# Mutations in a helical minibinder for a MarR-family regulator

Target, a bacterial MarR-family DNA-binding transcriptional regulator: MVDPTVVHITKRLRQIARELDIHSKHIQETYKITVPQLICLREIHEYGPISLGALTKIVFLNSSTVTGIVDRLEKRNLVRRTRVSKDRRKIHVEITEDGVEFIKNAPTPLQDTFVKRLQQLSEEEVQAILWAIERLVQLLTSDAEGIPEQPVIPVAGGETPAAKPEEPQS

Starting binder, 78 residues: DDRFERHLRRFARHLRERLSRYRRELRRARRRMRRVRRRGGATRRDYRRYRRRRMRALRRFLRDLFNMLQIFVAELNQ

A model of the two together, with the target as the first chain:
Amino acid sequence: MVDPTVVHITKRLRQIARELDIHSKHIQETYKITVPQLICLREIHEYGPISLGALTKIVFLNSSTVTGIVDRLEKRNLVRRTRVSKDRRKIHVEITEDGVEFIKNAPTPLQDTFVKRLQQLSEEEVQAILWAIERLVQLLTSDAEGIPEQPVIPVAGGETPAAKPEEPQS
Amino acid sequence: DDRFERHLRRFARHLRERLSRYRRELRRARRRMRRVRRRGGATRRDYRRYRRRRMRALRRFLRDLFNMLQIFVAELNQ
């Protein structure tokens, strides 16, 4: 007999993956851009002009993938490369006017409403979510060497964690 | 398989790095507020600044988390 808790967790994970996949496919079909390309474009818009090395550190892709993405964005005239010094390895990337217009008309990679809702949660609830995500990744990678201390998860109207907070309310 | 495992391990590495940064930003904000309290009490403006710093740290982390999730899903489907 399968544990009902396992069934429930599996169902929710499938639901999350499905929502992310639907959003990614919508972006690719409607705007003819992959989600990794869109993320890179948005980071270049926010932090540019930026070196390829610095961009690689703020996106979650390897260096060769980032170089390929920047090549494709440049081919579409959404970004441009600029030389910062006589050293060719010191190349910066910045967004073009066409790139700014593209971002204005494209949806965000994920729904802003969900991010806003997470920002309304208590610090304790955020830590519980983060612990759960980290734990799930450990279980999925077969890297279950030690189990982190489980945070106290508030029940609706229940107790807060007993740890001494450094916030004003403590 | 091996491809899924590689992507998941990369995701885990990035998650740990961003969690560490978020936690450092929170510790920094707490230390600043502790200093203000020692000087003779905190004003309403000091509490607003403390809240703003915490919310900024959270926004940065959440943005990175969702970018990591979106890339993870996109790479698995390619």
């Amino acid at each position: 007999m399968v544990d009902p808790t396992v069934v429930h967790i599996t169902k929710r994970l499938r639901q999350i993956a499905r929502e992310l996949d639907i959003h990614s496919k919508h972006i690719q079909e409607t705007y003819k851009i992959t989600v990794p390309q869109l993320i890179c474009l948005r980071e270049i818009h926010e932090y540019g002009p930026i070196s390829l090395g610095a961009l690689t550190k703020i996106v979650f892709l390897n260096s060769s993938t980032v170089t390929g993405i920047v090549d494709r964005l440049e081919k579409r005239n959404l970004v441009r490369r600029t030389r910062v010094s006589k050293d060719r390895r010191k190349i910066h990337v910045e967004i073009t006017e066409d790139g700014v217009e593209f971002i204005k008309n494209a949806p965000t990679p994920l729904q802003d409403t969900f991010v806003k809702r997470l920002q309304q949660l208590s610090e304790e609830e955020v830590q519980a979510i983060l612990w759960a995500i980290e734990r799930l990744v450990q279980l999925l990678t077969s890297d279950a060497e030690g189990i982190p201390e489980q945070p106290v998860i508030p029940v609706a109207g229940g107790e807060t964690p007993a740890a001494k907070p450094e916030e004003p309310q403590s | 398989d091996d491809r899924f495992e590689r992507h998941l391990r990369r995701f885990a590495r990035h998650l740990r790095e961003r969690l560490s940064r978020y936690r450092r930003e929170l510790r920094r904000a707490r230390r600043r507020m502790r200093r203000v309290r020692r000087r003779g009490g905190a004003t309403r403006r000091d509490y607003r600044r403390y809240r703003r710093r915490r919310m900024r740290a959270l926004r940065r982390f959440l943005r990175d988390l969702f970018n990591m999730l979106q890339i993870f899903v996109a790479e698995l489907n390619q």

The binder's first helix lay along target Leu130, Val137 and Leu140. Its second helix crossed a hydrophobic patch around target Phe114, Val115 and Leu118 and passed the acidic Glu43 and Glu46. Both helices touched Phe60, in a target loop.

All structures were predicted, and every binding outcome was computed from them rather than measured. Each step was compared with the parent sequence, the best design up to that point. Residues belong to the binder unless assigned to the target.

## The middle of the second helix

The binder bearing arginine in place of Tyr47 and glutamate in place of Arg59 was predicted to bind about as well as the parent sequence, which was retained. Position 47 had no steady contact either way, and position 59 only grazed target Gln119 whatever its charge.

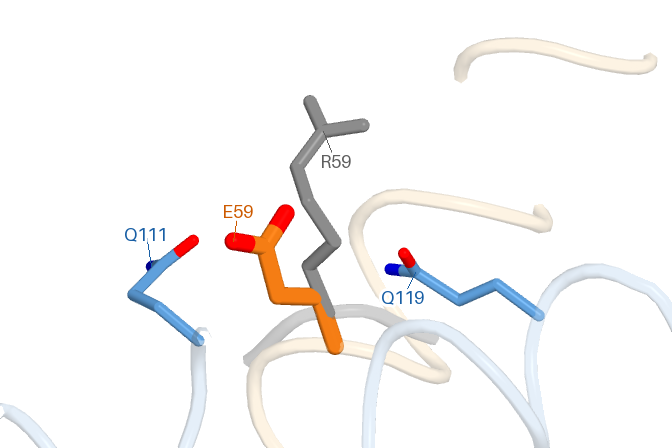
Glutamate in place of Arg59 near target Gln111 and Gln119, with the old side chain gray, the new one orange and target residues blue. These views use one predicted model apiece and draw its polar contacts as dashes; a bond that most other predictions lack is treated as absent in the text.

With glutamate in place of both Arg34 and Arg59, lysine in place of Arg63 and threonine in place of Gln70, predicted binding fell, and the mutations were dropped. Arg63 had formed salt bridges with target Glu43 and Glu46 and a hydrogen bond to target Tyr47, while Gln70 had rested on target Val35. Lysine may have reproduced that network poorly, but the variant could not be placed reliably on the target, leaving the cause uncertain.

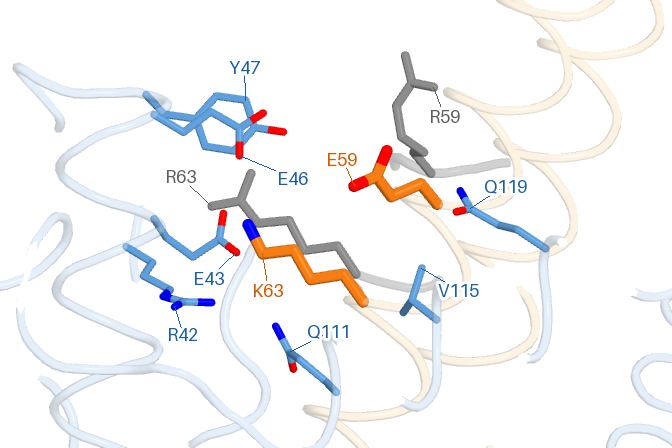
Lysine in place of Arg63 and glutamate in place of Arg59, with target Arg42, Glu43, Glu46, Tyr47 and Gln119.

For histidine in place of Met55 and glycine in place of Leu62, modelled binding got much better, and both were carried forward. Packing against target Gln119 gave way to a backbone hydrogen bond from His55. Leu62 had pressed on target Val115 and Leu118, which glycine scarcely reached, but Leu58 now met target Leu118 and Leu65 met target Phe114 and Ile133. Removing a side chain may have let the helix settle closer, although neither mutation was tested alone.

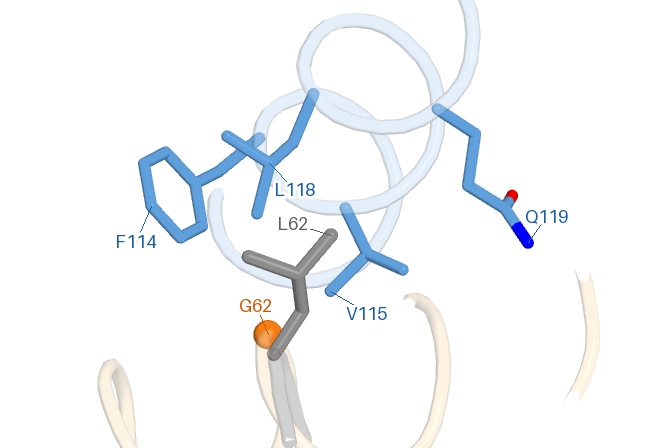
Glycine in place of Leu62, with target Phe114, Val115, Leu118 and Gln119.

## Hydrophobic contacts along both helices

The variant with glutamate in place of both Tyr22 and Leu69 was expected to bind far more weakly than the parent sequence and was set aside. Tyr22 had packed against target Leu130, which glutamate hardly touched, and Glu69 lay against target Ala17 and Leu20. The binder shifted, and Arg9 lost its hold on target Thr141 and Asp143. Carboxylates beside nonpolar surfaces shed water with little compensation, a plausible source of the penalty.

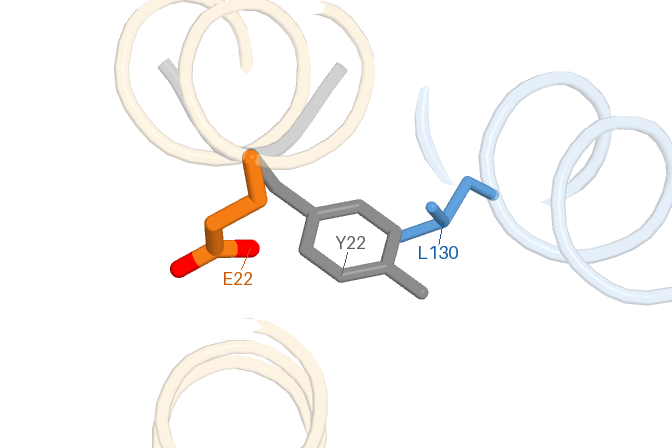
Glutamate in place of Tyr22 near target Leu130, with the old binder laid onto the new pose.

Following the introduction of aspartate in place of Glu5, methionine in place of Arg30, leucine in place of Phe66 and glutamine in place of Met68, the binder was predicted to bind much less tightly, so none was kept. Leu66 still reached target Leu110, Gln111 and Phe114, but lost the ring's contacts with target Leu20 and His23. Gln68 stayed on target Phe60 and hydrogen-bonded to the backbone of target Val59. Met30 gave up a salt bridge to target Glu123, and position 5 remained peripheral. Poorer hydrophobic packing at 66 and 68 was a likely contributor.

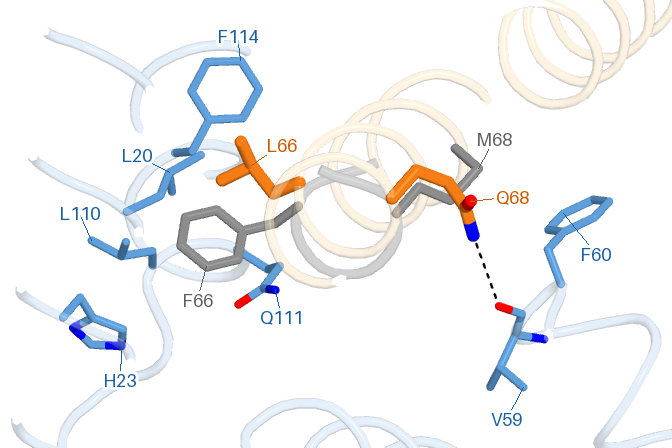
Leucine in place of Phe66 and glutamine in place of Met68, with target Leu20, His23, Val59, Phe60, Leu110 and Phe114.

The binder bearing alanine in place of Leu19 and glutamate in place of Arg59 was predicted to bind better and became the parent sequence. Alanine kept contact with target Leu130 but not Glu134, and Tyr22 moved from target Leu130 to Val126. Position 59 rested on target Val115 before and after. The smaller residue at 19 may have eased the fit, since Glu59 had brought no evident benefit in the first step.

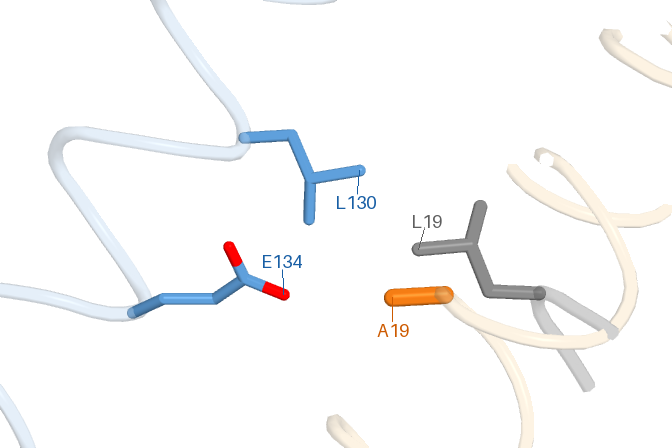
Alanine in place of Leu19, with target Leu130 and Glu134.

## The rim of the interface and the Phe60 loop

With aspartate in place of His14, asparagine in place of Arg23, phenylalanine in place of Leu26 and threonine in place of Gln70, computed binding rose, and all four were adopted. Positions 14 and 26 stayed on target Phe60 and Glu123, respectively. Asn23 kept a hydrogen bond to target Gln127 but lost arginine's contacts with target Leu130 and Glu134. Thr70 remained on target Val35 without the hydrogen bond to target His23. New hydrogen bonds joined Tyr22 to target Glu123 and Arg54 to the backbone of target Leu121, so the gain may have been indirect.

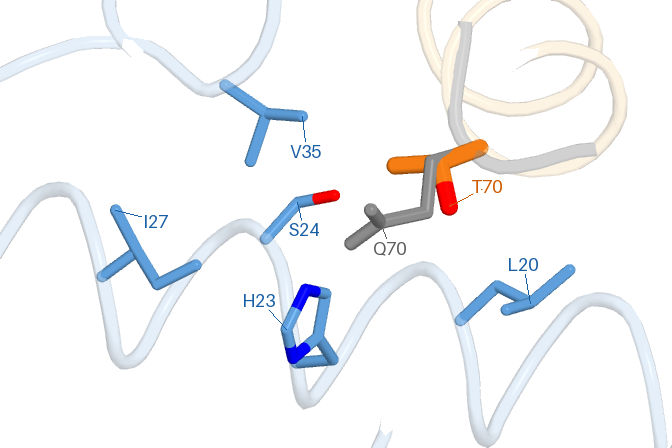
Threonine in place of Gln70, with target Leu20, His23, Ser24, Ile27 and Val35.

For glutamine in place of Glu5 and valine in place of Leu58, predicted binding stayed about where it was, and neither was kept. Unlike the glutamate, Gln5 engaged the target, hydrogen-bonding to Leu140 and Ser142. The shorter Val58 held target Leu118 and Gln119 but lost Val126. The effects may have cancelled, or both may have been small.

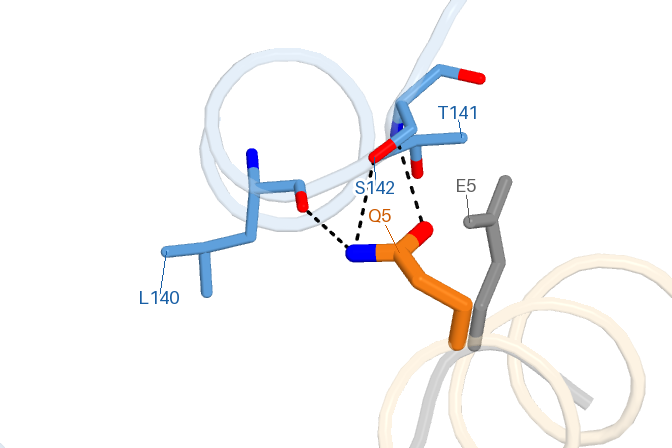
Glutamine in place of Glu5, with target Leu140, Thr141 and Ser142.

The variant with isoleucine in place of Arg10, methionine in place of both Arg34 and Ile71, and tryptophan in place of Met68 was expected to bind more weakly and was discarded. Trp68 lay on target Phe60 as methionine had. Met71 kept target Ile39 and Leu61 but traded target Phe60 for Pro36, while positions 10 and 34 made little or no contact. The new shapes may have fitted the loop less well.

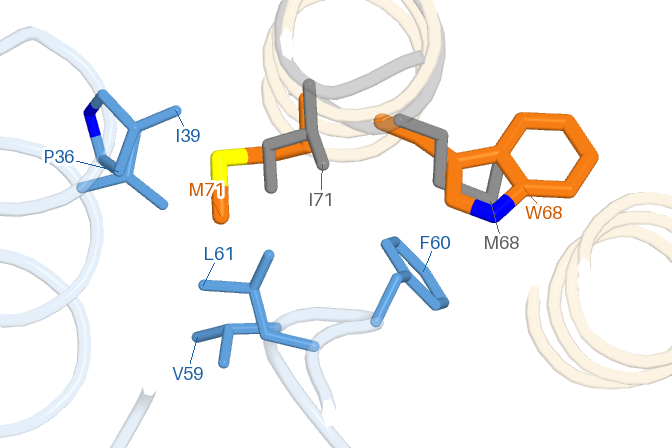
Methionine in place of Ile71 and tryptophan in place of Met68, with target Pro36, Ile39, Val59, Phe60 and Leu61.

Following the introduction of asparagine in place of both Asp14 and Arg16, the binder was predicted to bind about as tightly as the parent sequence, which stood. Asn14 remained on target Phe60. Asn16 lost the salt bridge to target Glu134, suggesting that this pair contributed little.

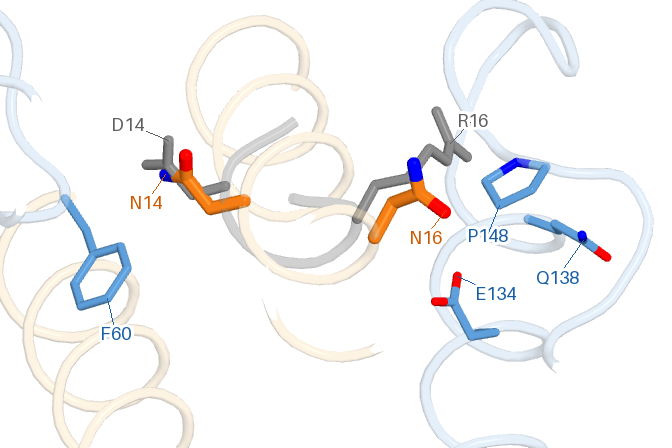
Asparagine in place of Arg16 and Asp14, with target Phe60, Glu134 and Gln138.

The binder bearing asparagine in place of Asp14 and arginine in place of Tyr47 also matched the parent sequence in predicted binding and was not adopted. Contact with target Phe60 again survived without a charge at 14. Arg47 lost a contact with Pro165 in the target's tail at no apparent cost.

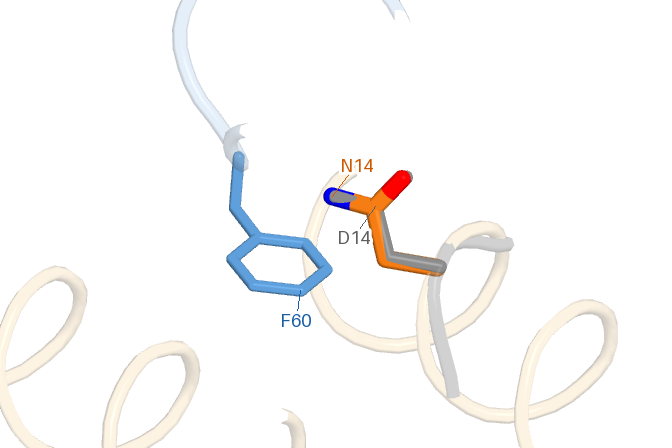
Asparagine in place of Asp14 beside target Phe60.

## Contacts around target Ile133 and Glu43

With glutamine in place of Leu15 and phenylalanine in place of Tyr47, modelled binding stayed level, leaving the parent sequence unchanged. Glutamine packed on target Ile133 as leucine had, so this contact apparently tolerated a polar residue. Phe47 kept target Pro165 and added Glu167.

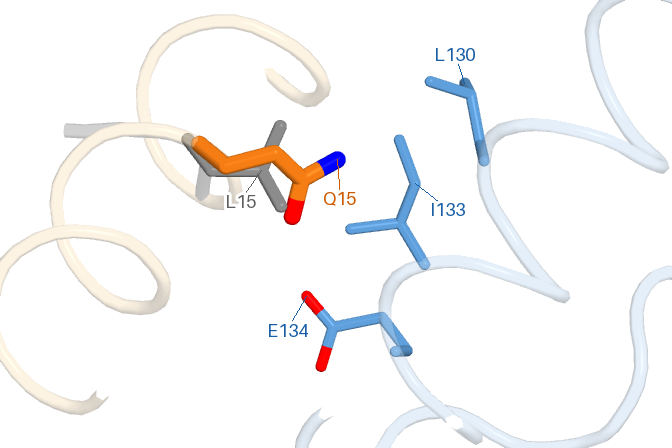
Glutamine in place of Leu15, with target Leu130, Ile133 and Glu134.

For glutamine in place of Glu5, phenylalanine in place of Leu15, alanine in place of Val36 and aspartate in place of Asn67, predicted binding got better, and all four were carried forward. Phe15 spread beyond target Ile133 to Leu130 and Glu134, Gln5 again hydrogen-bonded to target Leu140 and Ser142, and position 36 stayed clear of the target. Asp67 kept asparagine's contacts with target Ile39, Phe60 and Gln111, but brought a negative charge close to target Glu43. The ring's wider coverage was a plausible, though not isolated, source of the gain.

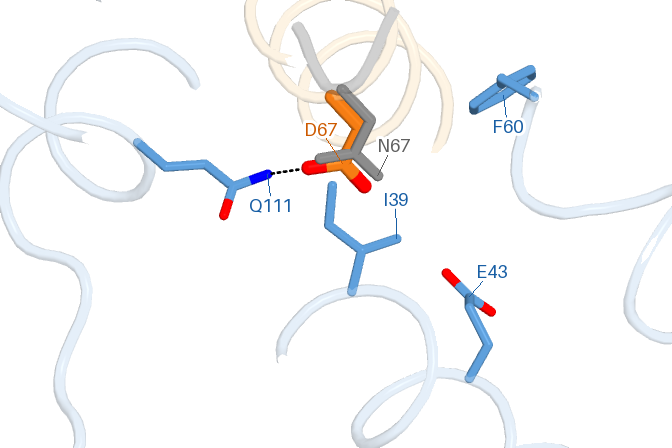
Aspartate in place of Asn67, with target Ile39, Glu43, Phe60 and Gln111.

The variant with arginine in place of Glu59 and asparagine in place of Asp67 was expected to bind on a par with the parent sequence, which was kept. Arg59 added a salt bridge to target Glu46. Asn67 relieved the like-charge pairing but lost the hydrogen bond to target Gln111, and Arg63 took over from Arg60 at target Glu43. These polar contacts appeared interchangeable.

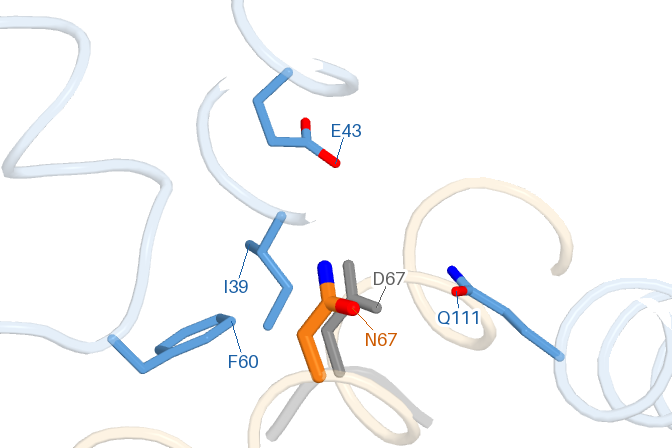
Asparagine in place of Asp67, with target Ile39, Glu43, Phe60 and Gln111.

## Outlying contacts and target Phe114

Following the introduction of glutamate in place of Gln5 and arginine in place of His55, the binder was predicted to bind about equally tightly, and neither was retained. Glu5 lost the hydrogen bonds to target Leu140 and Ser142, which thus seemed dispensable. Arg55 kept its backbone hydrogen bond and packing at target Gln119, but not histidine's side-chain bond.

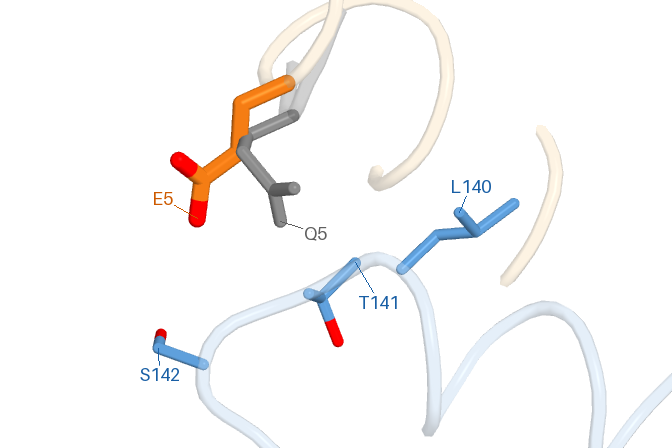
Glutamate in place of Gln5, with target Leu140, Thr141 and Ser142.

The binder bearing leucine in place of Phe26 and arginine in place of His55 was predicted to bind as well as the parent sequence, without replacing it. Leucine lay on target Glu123 as the ring had, and Arg55 again held target Gln119 through a backbone bond, which needs no particular side chain.

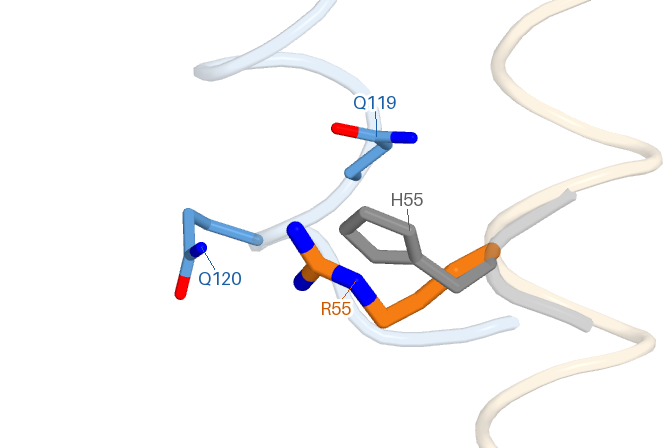
Arginine in place of His55, with target Gln119 and Gln120.

With lysine in place of Arg10, aspartate in place of Arg16, leucine in place of Phe26 and valine in place of Arg60, computed binding stayed level, and the parent sequence stood. Lys10 moved from target Leu61 and Asn62 to Phe60 and Leu61, and Leu26 only brushed target Glu123. Asp16 faced target Glu134 with a like charge, while Val60 lost bonds to target Glu43 and Tyr47. Water may have screened these charges, or a restored salt bridge from Arg30 to target Glu123 may have compensated.

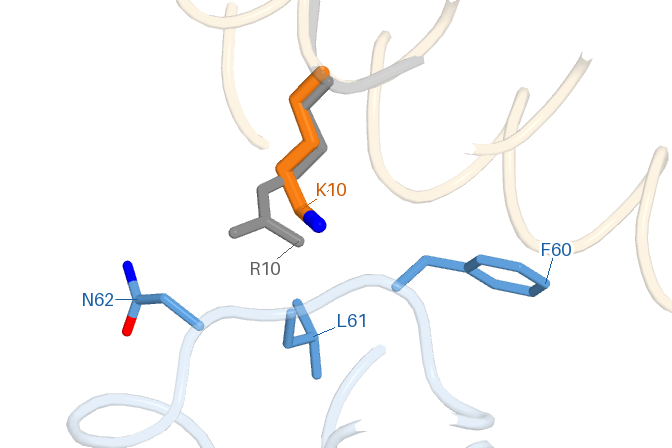
Lysine in place of Arg10, with target Phe60, Leu61 and Asn62.

For lysine in place of Arg30 and phenylalanine in place of Leu65, predicted binding stayed much the same, and neither was adopted. Position 30 had no steady contact either way. Phe65 met target Phe114 and Ile133 just as leucine had, so extra bulk seemed to add little.

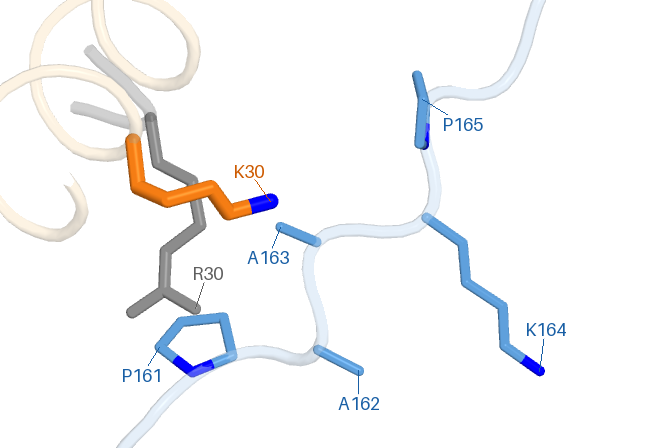
Lysine in place of Arg30, with target residues Pro161 to Pro165.

## The resulting interface

The best design came from the step that introduced Phe15. It was predicted to bind far better than the starting binder, with a confidently modelled interface.

Its sequence: DDRFQRHLRRFARDFRERASRYNREFRRARRRMRRARRRGGATRRDYRRYRRRRHRALERFGRDLFDMLTIFVAELNQ

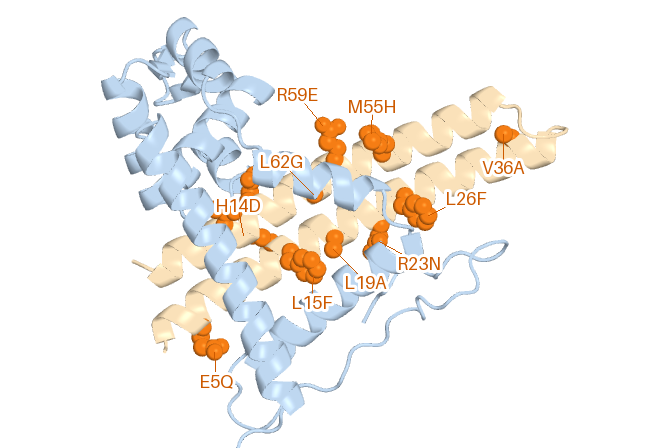
The whole final complex, with the target pale blue, the binder pale orange and side chains that differ from the start as orange spheres.

The predictions favored close hydrophobic packing along both helices, although mutations always came in groups and individual roles remained inferences. On the first helix, Leu8, Phe11 and Phe15 covered the target from Leu130 to Thr141, with Tyr22 on target Glu123 and Val126. On the second, Leu58, Leu65 and Phe66 covered target Leu118, Phe114 and Leu20, while Met68 and Ile71 met target Phe60. Small residues at 19 and 62 appeared to help these larger ones seat, with the greatest predicted gain accompanying Gly62 and His55.

Positions 5, 14, 16, 47, 55, 59, 60 and 67 tolerated changes of charge, and extra polar bonds at the rim brought little predicted benefit. The predictions disfavored the combinations that put glutamate at 22 and 69, shrank Phe66, replaced Met68 and Ile71 beside the target loop or, less clearly, swapped Arg63 for lysine.